The target is a virulence factor domain-containing protein from Pseudomonadota.

Target sequence: MPQKIVVYWRDIPSQIIIKRGRNKGKWVLSDRFQKAIDRAAMKAGKAGTDDYVAEWRRVTTECENSDDIQAQAEQEANQYEADYSDTRLKDLVKQGGLEQADA

Starting nanobody, numbered sequentially along the chain: QVQLAETGGGLVQPGGARTLSCAASESDFILYDFGWYRQAPGKPRELVAEITIDGKTKYGDSLKGRFTISRDNAANTVNLQMNNLAPEDTALYYCNADLIHGYTVEEYWGQGTQVTVSS

Modelled complex:
């Protein structure tokens, strides 16, 4: 089964990779995500090199087969672009890149 | 950039066992997914085994139960235990490393080590 890998800085996504064996499709999310990560790192006091690097993580799930994994990566990324509004990213920045817990 | 060096190949009798080892030169070993691939003459390179940064494993369909991949993060090595070897396992075995971290997506290969199973 192909894998979808989403790379996050804390809870802010940065890119989507679709991996099938050795082949990869990838899509870096738009500049507003990179800016949000930078600002969240500064807000959280994690802008120093080691602290910043330590907060990267990845989430891997199985995904559907496709003849065009590059197009698949873009399609998956478009869902993240829609799900993460400018308001949601602004709130994440205020919280140092972390989603607030419910309640 | 990681450099990979495979060892442990050679001539083996059918039904025999062998452990391949892949030494990685990079201090960031724990950030890499690793795999073993093999290529027999005239055939495409195929997956043997993969192991992720969190230790999850995956094996090629035809290799169930005979091969085991492991990683030693303290020694910076990836090992492939091969059991019950047959002539069809004769191939050049390659170590592979994937770095998927932050914005970096990079892949590295070793030069390979030959395993030959005599009939």
């Amino acid at each position: 089964m192909p894998q979808k890998i989403v790379v996050y800085w804390r809870d802010i996504p940065s890119q989507i990779i679709i991996k099938r064996g050795r082949n990869k499709g990838k899509w870096v999310l738009s500049d507003r995500f990179q800016k949000a990560i930078d600002r969240a790192a500064m807000k959280a006091g994690k802008a120093g090199t080691d602290d910043y690097v330590a907060e990267w993580r990845r989430v891997t799930t199985e995904c559907e087969n496709s003849d065009d994994i590059q197009a698949q990566a873009e399609q998956e990324a478009n869902q993240y672009e829609a799900d993460y509004s400018d308001t949601r990213l602004k709130d994440l920045v205020k919280q140092g890149g972390l989603e607030q817990a419910d309640a | 950039q990681v450099q990979l060096a495979e060892t442990g190949g050679g001539l083996v009798q059918p039904g025999g066992a062998r452990t391949l080892s892949c030494a990685a030169s990079e201090s960031d070993f724990i950030l890499y997914d690793f795999g073993w691939y093999r290529q027999a003459p005239g055939k495409p390179r195929e997956l043997v085994a993969e192991i992720t940064i969190d230790g999850k494993t995956k094996y090629g369909d035809s290799l169930k139960g005979r091969f085991t991949i492991s990683r030693d993060n303290a020694a910076n090595t990836v090992n492939l235990q091969m059991n019950n070897l047959a002539p069809e396992d004769t191939a050049l075995y390659y170590c592979n490393a994937d770095l998927i971290h932050g914005y970096t997506v990079e892949e590295y290969w070793g030069q390979g080590t030959q395993v030959t199973v005599s009939s």

All structures and outcomes here are computed predictions, not laboratory measurements.

## Mutant 1

In the binder's CDR3, Gly102 hydrogen-bonds through its backbone to target Gln15, Tyr103 packs against Ser14, Val28, Gln34 and Trp56, and Val105 against Ile17, Lys24 and Lys26. What do G102E, Y103N and V105L do together?

The mutant ranks far worse than the starting design, which remains the incumbent. No reliable pose emerges. Losing the aromatic ring may matter, but the mutations cannot be separated.

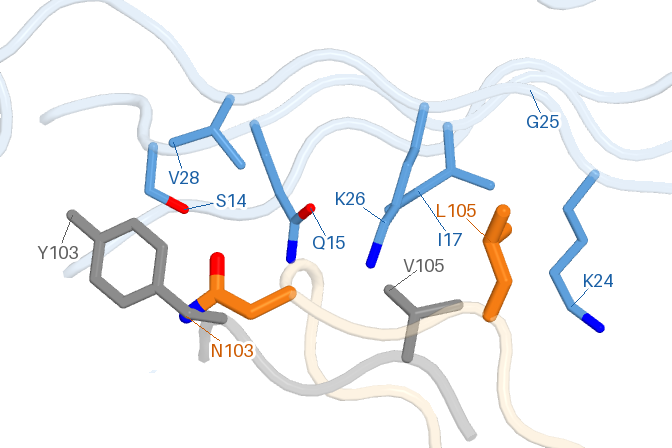
V105L and Y103N overlaid on the incumbent's pose near Ile17, Lys26 and Val28, with old side chains gray, new ones orange and target residues blue. The close-ups each come from a single predicted structure, whose polar contacts are dashed; a bond that most other predictions lack is treated as absent in the text.

## Mutant 2

Binder Asp33, in CDR1, forms a salt bridge with target Arg58, as Asp98 in CDR3 does with Lys19 and Lys24. How do D33Q and D98Q fare alongside G102M, at the glycine bonded to Gln15?

Predicted affinity falls sharply, and the binder's placement becomes uncertain. Glutamine cannot form salt bridges, though crowding by methionine could also contribute.

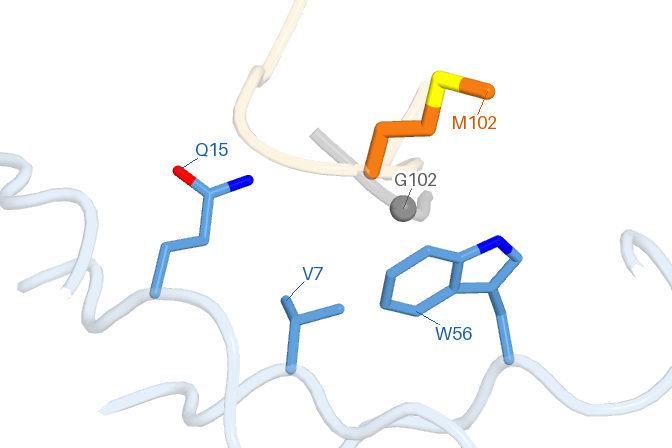
G102M overlaid on the incumbent's pose near target Val7, Gln15 and Trp56.

## Mutant 3

His101 in CDR3 rests on the target's Val53 and Trp56. What follows from H101N?

This mutant is predicted to bind much more weakly, without a dependable pose. Asparagine keeps histidine's polarity but lacks its ring, suggesting that this hydrophobic patch needs a broader packing surface.

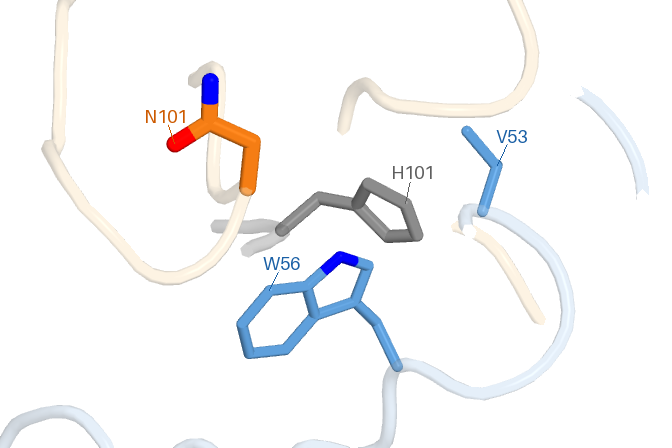
H101N beside target Val53 and Trp56.

## Mutant 4

Ile100 in CDR3 touches target Ile5, between the lysine-paired Asp98 and Val105, which lies on Ile17, Lys24 and Lys26. What is the effect of D98T, I100L and V105I?

The combination ranks far worse and cannot be placed reliably. The hydrophobic swaps look mild but alter shape, while threonine removes a charge; any could be responsible.

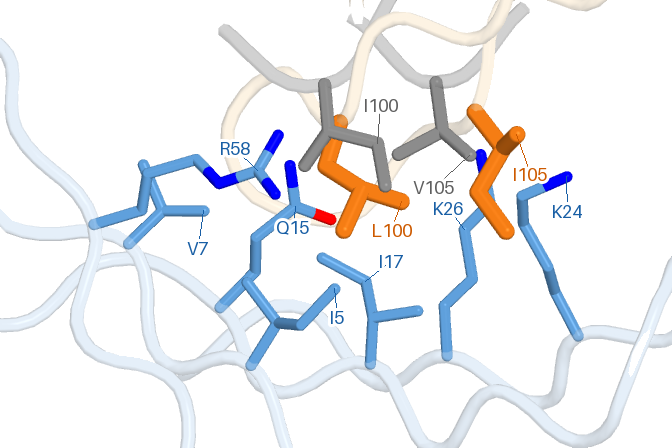
I100L and V105I overlaid on the incumbent's pose near target Ile5, Ile17 and Lys26.

## Mutant 5

Binder Asp33 pairs with target Arg58. What happens with D33S alone?

Predicted affinity drops steeply, leaving no convincing pose. Serine can hydrogen-bond but is short and neutral, so the salt bridge appears important.

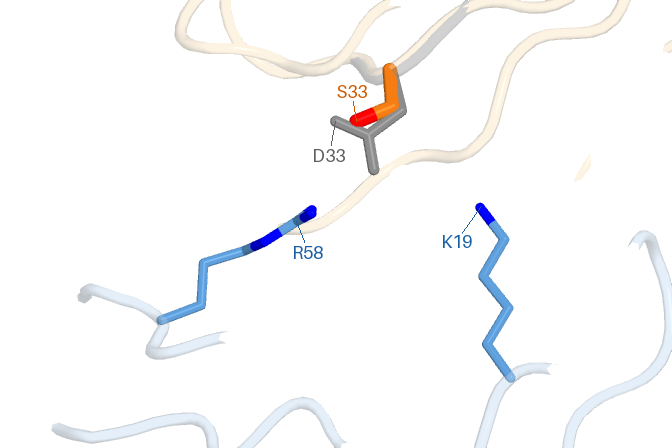
D33S overlaid on the incumbent's pose near target Lys19 and Arg58.

## Mutant 6

Binder Ile100 packs against Ile5 on a target strand. How does I100V compare?

It ranks far worse, and the model finds no trustworthy pose. Valine is only one carbon smaller, but may fill too little of the space against the strand.

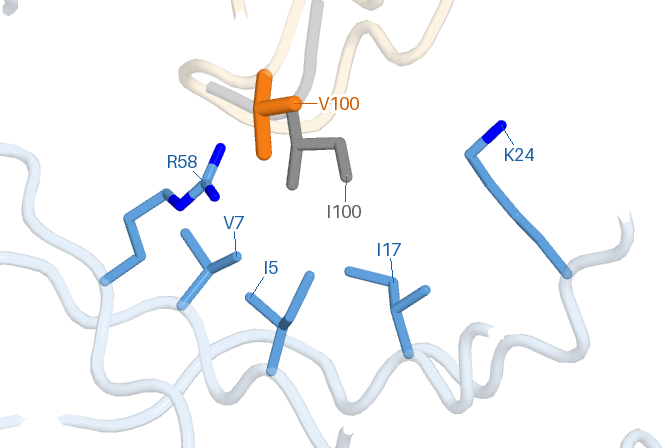
I100V overlaid on the incumbent's pose near target Ile5, Val7 and Ile17.

## Mutant 7

Binder Asp98 bridges to the target's Lys19 and Lys24. What does D98E change?

The mutant is predicted to bind more tightly and becomes the incumbent. Glu98 keeps the salt bridges and also packs against Lys24. New backbone hydrogen bonds link binder Gly102, Tyr103 and Thr104 to target Ser14, Lys26 and Gln15, respectively, although Tyr103 leaves Val28. The longer acid may let the loop settle against the strands.

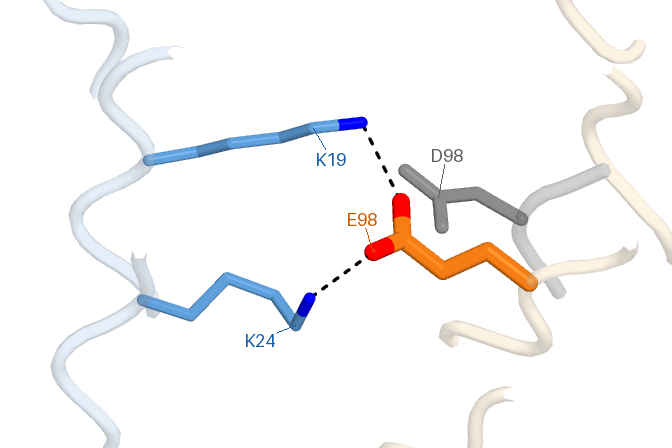
D98E with target Lys19 and Lys24.

## Mutant 8

Binder Tyr103 now packs against target Ser14, Gln34, Ile37 and Trp56, and its backbone bonds to Lys26. Where does Y103S rank?

It ranks far worse than the incumbent, with no settled pose. Serine retains a hydroxyl and the same backbone, so the ring's packing between strand and helix is probably what matters.

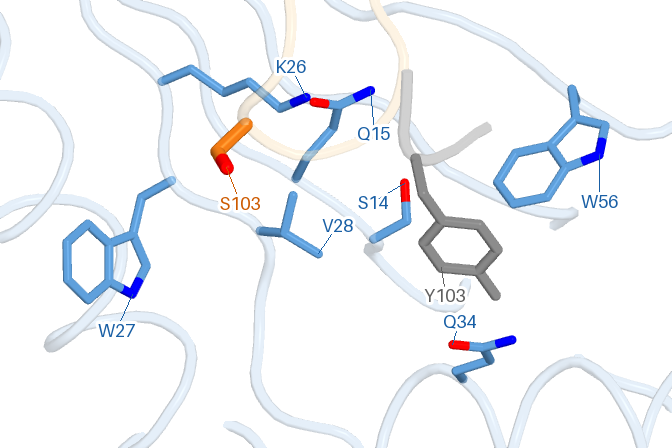
Y103S overlaid on the incumbent's pose near target Ser14, Gln34 and Trp56.

## Mutant 9

Glu50 in CDR2 only grazes target Lys19. What comes of E50K?

Predicted binding is much weaker, and the pose is uncertain. A positive charge beside Lys19 is likely repelled, and electrostatic forces act even without close packing.

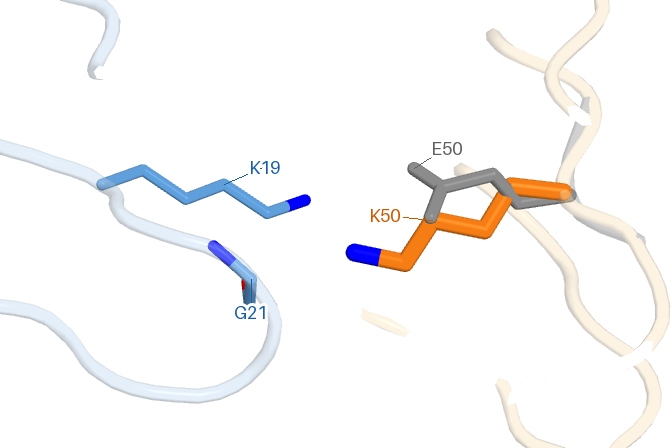
E50K overlaid on the incumbent's pose near target Lys19 and Gly21.

## Mutant 10

In the incumbent, Ile100 contacts the target's Ile5, Ile17 and Arg58. How does I100R fare?

Predicted affinity falls a long way, and no reliable arrangement is found. Arginine probably suits neither the nonpolar isoleucines nor the like charge of Arg58.

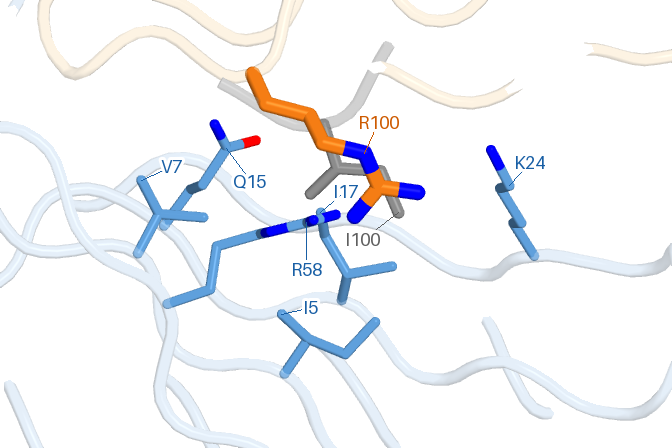
I100R among target Ile5, Ile17, Lys24 and Arg58.

## Mutant 11

Binder His101 currently leans on target Trp56. What is the effect of H101F?

Predicted affinity rises, and Phe101 joins Glu98 in the new incumbent. It packs against Val53 as well as Trp56. A larger, nonpolar ring seems to suit this patch, consistent with the earlier asparagine result.

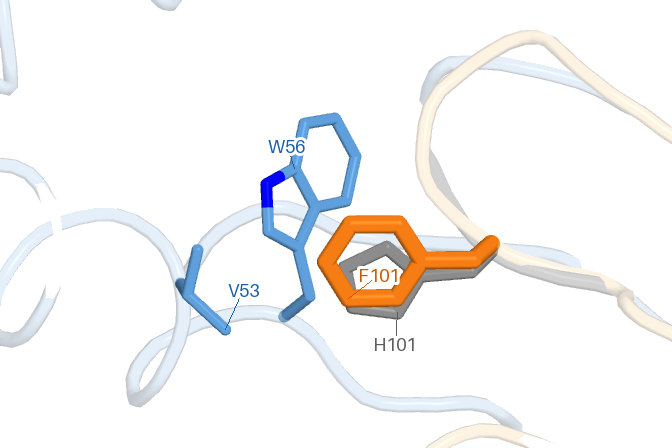
H101F beside target Val53 and Trp56.

## Mutant 12

Leu31 in CDR1 brushes target Val53, Glu98 pairs with Lys19 and Lys24, and Ile100 touches Ile5 and Arg58. What do L31Y, E98D and I100Y do together?

The mutant ranks better, and all three mutations carry forward. Tyr31 packs on Val53, while Tyr100 spans Ile5, Ile17, Lys24 and Arg58. The restored Asp98 pairs with Arg22 and Lys24, and binder Glu50 takes up a salt bridge with Lys19. Broader aromatic packing and rearranged charge pairs may both help, but no single mutation can be credited.

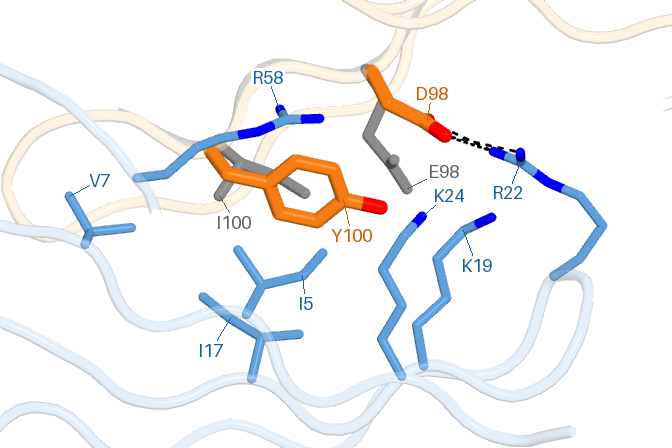
I100Y and E98D near target Ile5, Ile17, Arg22, Lys24 and Arg58.

## Mutant 13

Binder Tyr100 covers target Ile5, Ile17, Lys24 and Arg58. What happens with Y100L?

The result is predicted to bind far more weakly. Leu100 keeps Ile17 and Lys24 but loses Ile5 and Arg58. New salt bridges, from binder Glu50 to Arg22 and Asp98 to Lys19, do not compensate. Since isoleucine also reached Ile5, shape probably matters along with size.

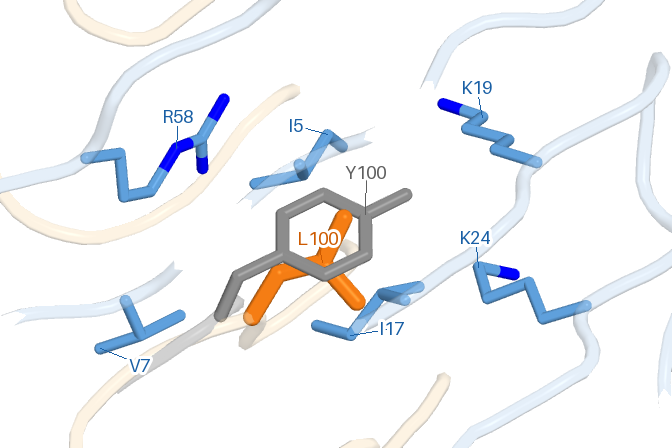
Y100L near target Ile5, Ile17, Lys24 and Arg58.

## Mutant 14

Binder Asp33 still pairs with target Arg58. How does D33I compare?

It ranks much worse and has no credible pose. As with serine, the charge is gone, which suggests that hydrophobic bulk cannot stand in for the salt bridge.

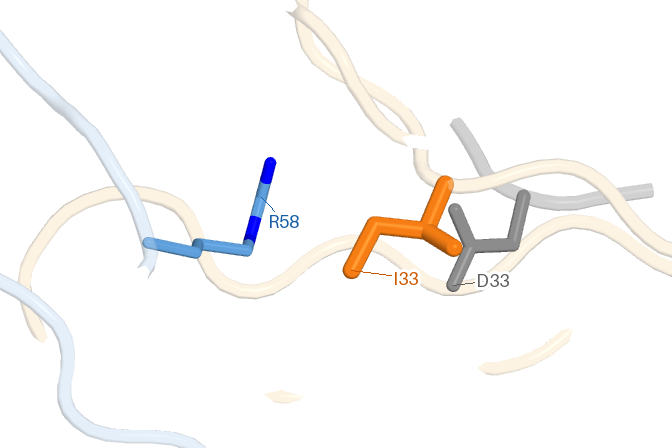
D33I beside target Arg58.

## Mutant 15

Binder Asp98 forms salt bridges with target Arg22 and Lys24. What does D98Y bring?

Predicted affinity plunges, and the placement is unreliable. Aspartate and glutamate have both served here, so this basic cluster apparently favors an acid over a bulky neutral ring.

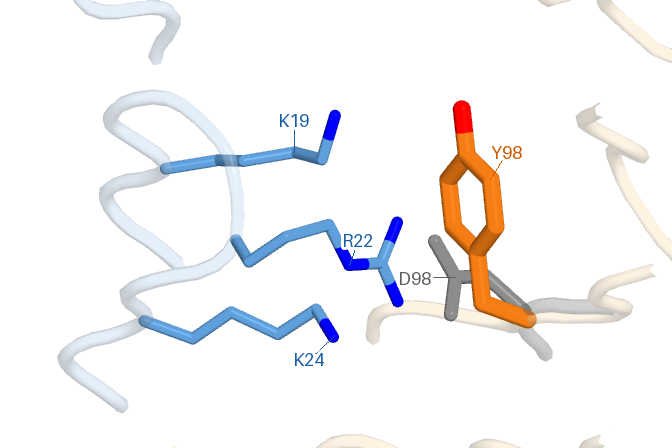
D98Y overlaid on the incumbent's pose near target Lys19, Arg22 and Lys24.

## Mutant 16

Thr52 in CDR2 lightly touches target Arg58, Gly102 makes backbone bonds to Ser14 and Gln15, and Val105 packs against Ile17, Lys24 and Lys26. What follows from T52E, G102V and V105E?

The mutant ranks far worse, with no dependable pose. Although the new acids lie near basic residues, valine may crowd the backbone bonds and Glu105 may sit poorly on Ile17. The cause remains unresolved.

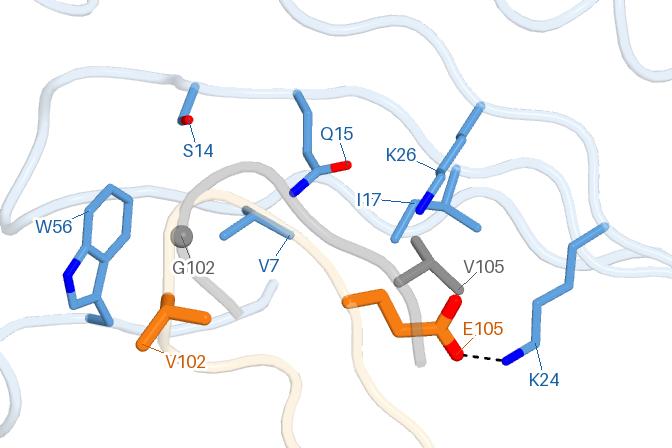
V105E and G102V near target Ser14, Gln15, Ile17 and Lys26.

## Mutant 17

Binder Thr52 has only that glancing contact with target Arg58. What does T52S do alone?

Predicted affinity is about unchanged, and the incumbent stays. Ser52 makes no lasting contact with the target, so threonine's methyl group seems to contribute little.

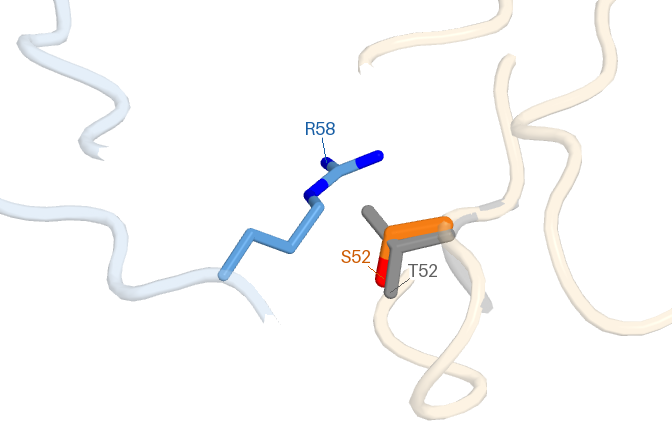
T52S near target Arg58.

## Mutant 18

Binder Tyr31 packs on target Val53, Phe101 on Val53 and Trp56, and Gly102 bonds to Ser14 and Gln15. How do Y31E, F101M and G102H fare?

Together they are predicted to bind much more weakly, and the pose is uncertain. Removing the rings around Val53 or crowding the glycine site could each explain this.

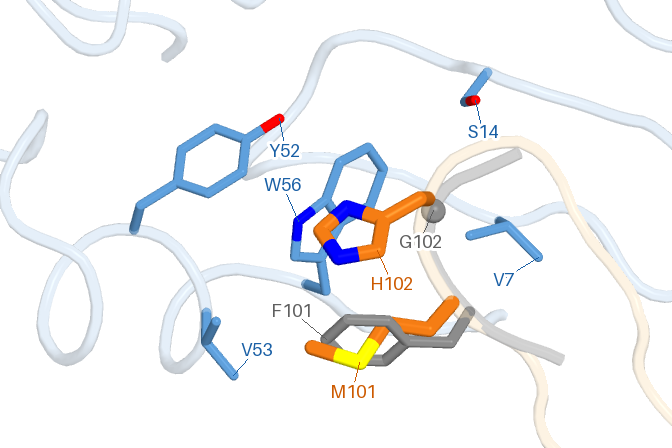
G102H and F101M near target Ser14, Val53 and Trp56.

## What the target favors

Mutant 12 is the best design overall. It differs from the start by L31Y, I100Y and H101F, ranks far better, and has a confidently predicted interface.

Final sequence: QVQLAETGGGLVQPGGARTLSCAASESDFIYYDFGWYRQAPGKPRELVAEITIDGKTKYGDSLKGRFTISRDNAANTVNLQMNNLAPEDTALYYCNADLYFGYTVEEYWGQGTQVTVSS

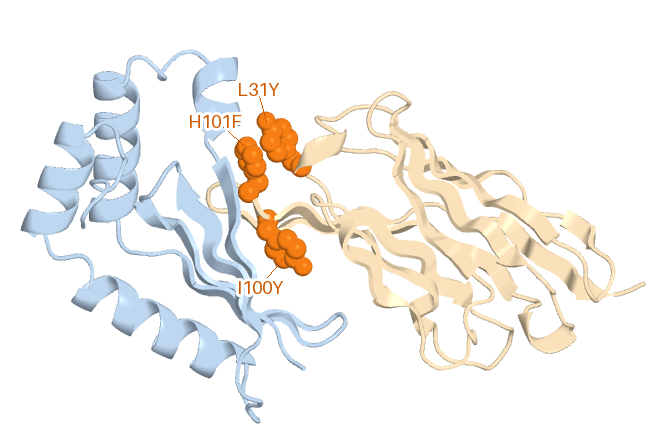
The final complex, with the target pale blue, the binder pale orange and side chains that differ from the start as orange spheres.

The predictions favor an aromatic CDR3: Tyr100 across the target's Ile5, Ile17, Lys24 and Arg58, Phe101 on Val53 and Trp56, and Tyr103 against Ser14, Val28, Gln34, Ile37 and Trp56. Binder Tyr31 adds packing on Val53, though it was never tested alone.

They also favor acids facing the target's basic residues: Asp33 at Arg58, Glu50 at Lys19, and aspartate or glutamate at 98 near Lys24. Binder Glu107 also pairs with Arg22 and Lys24 but was not varied. Gly102, whose backbone bonds to Ser14 and Gln15, and Val105, on Ile17, are sensible to keep, although they were only changed in combinations. Position 52 tolerates serine.

The models argue against removing the charge at binder positions 33 or 98, placing positive charge at 50 or 100, using valine or leucine at 100, and replacing the rings at 101 or 103 with small polar side chains.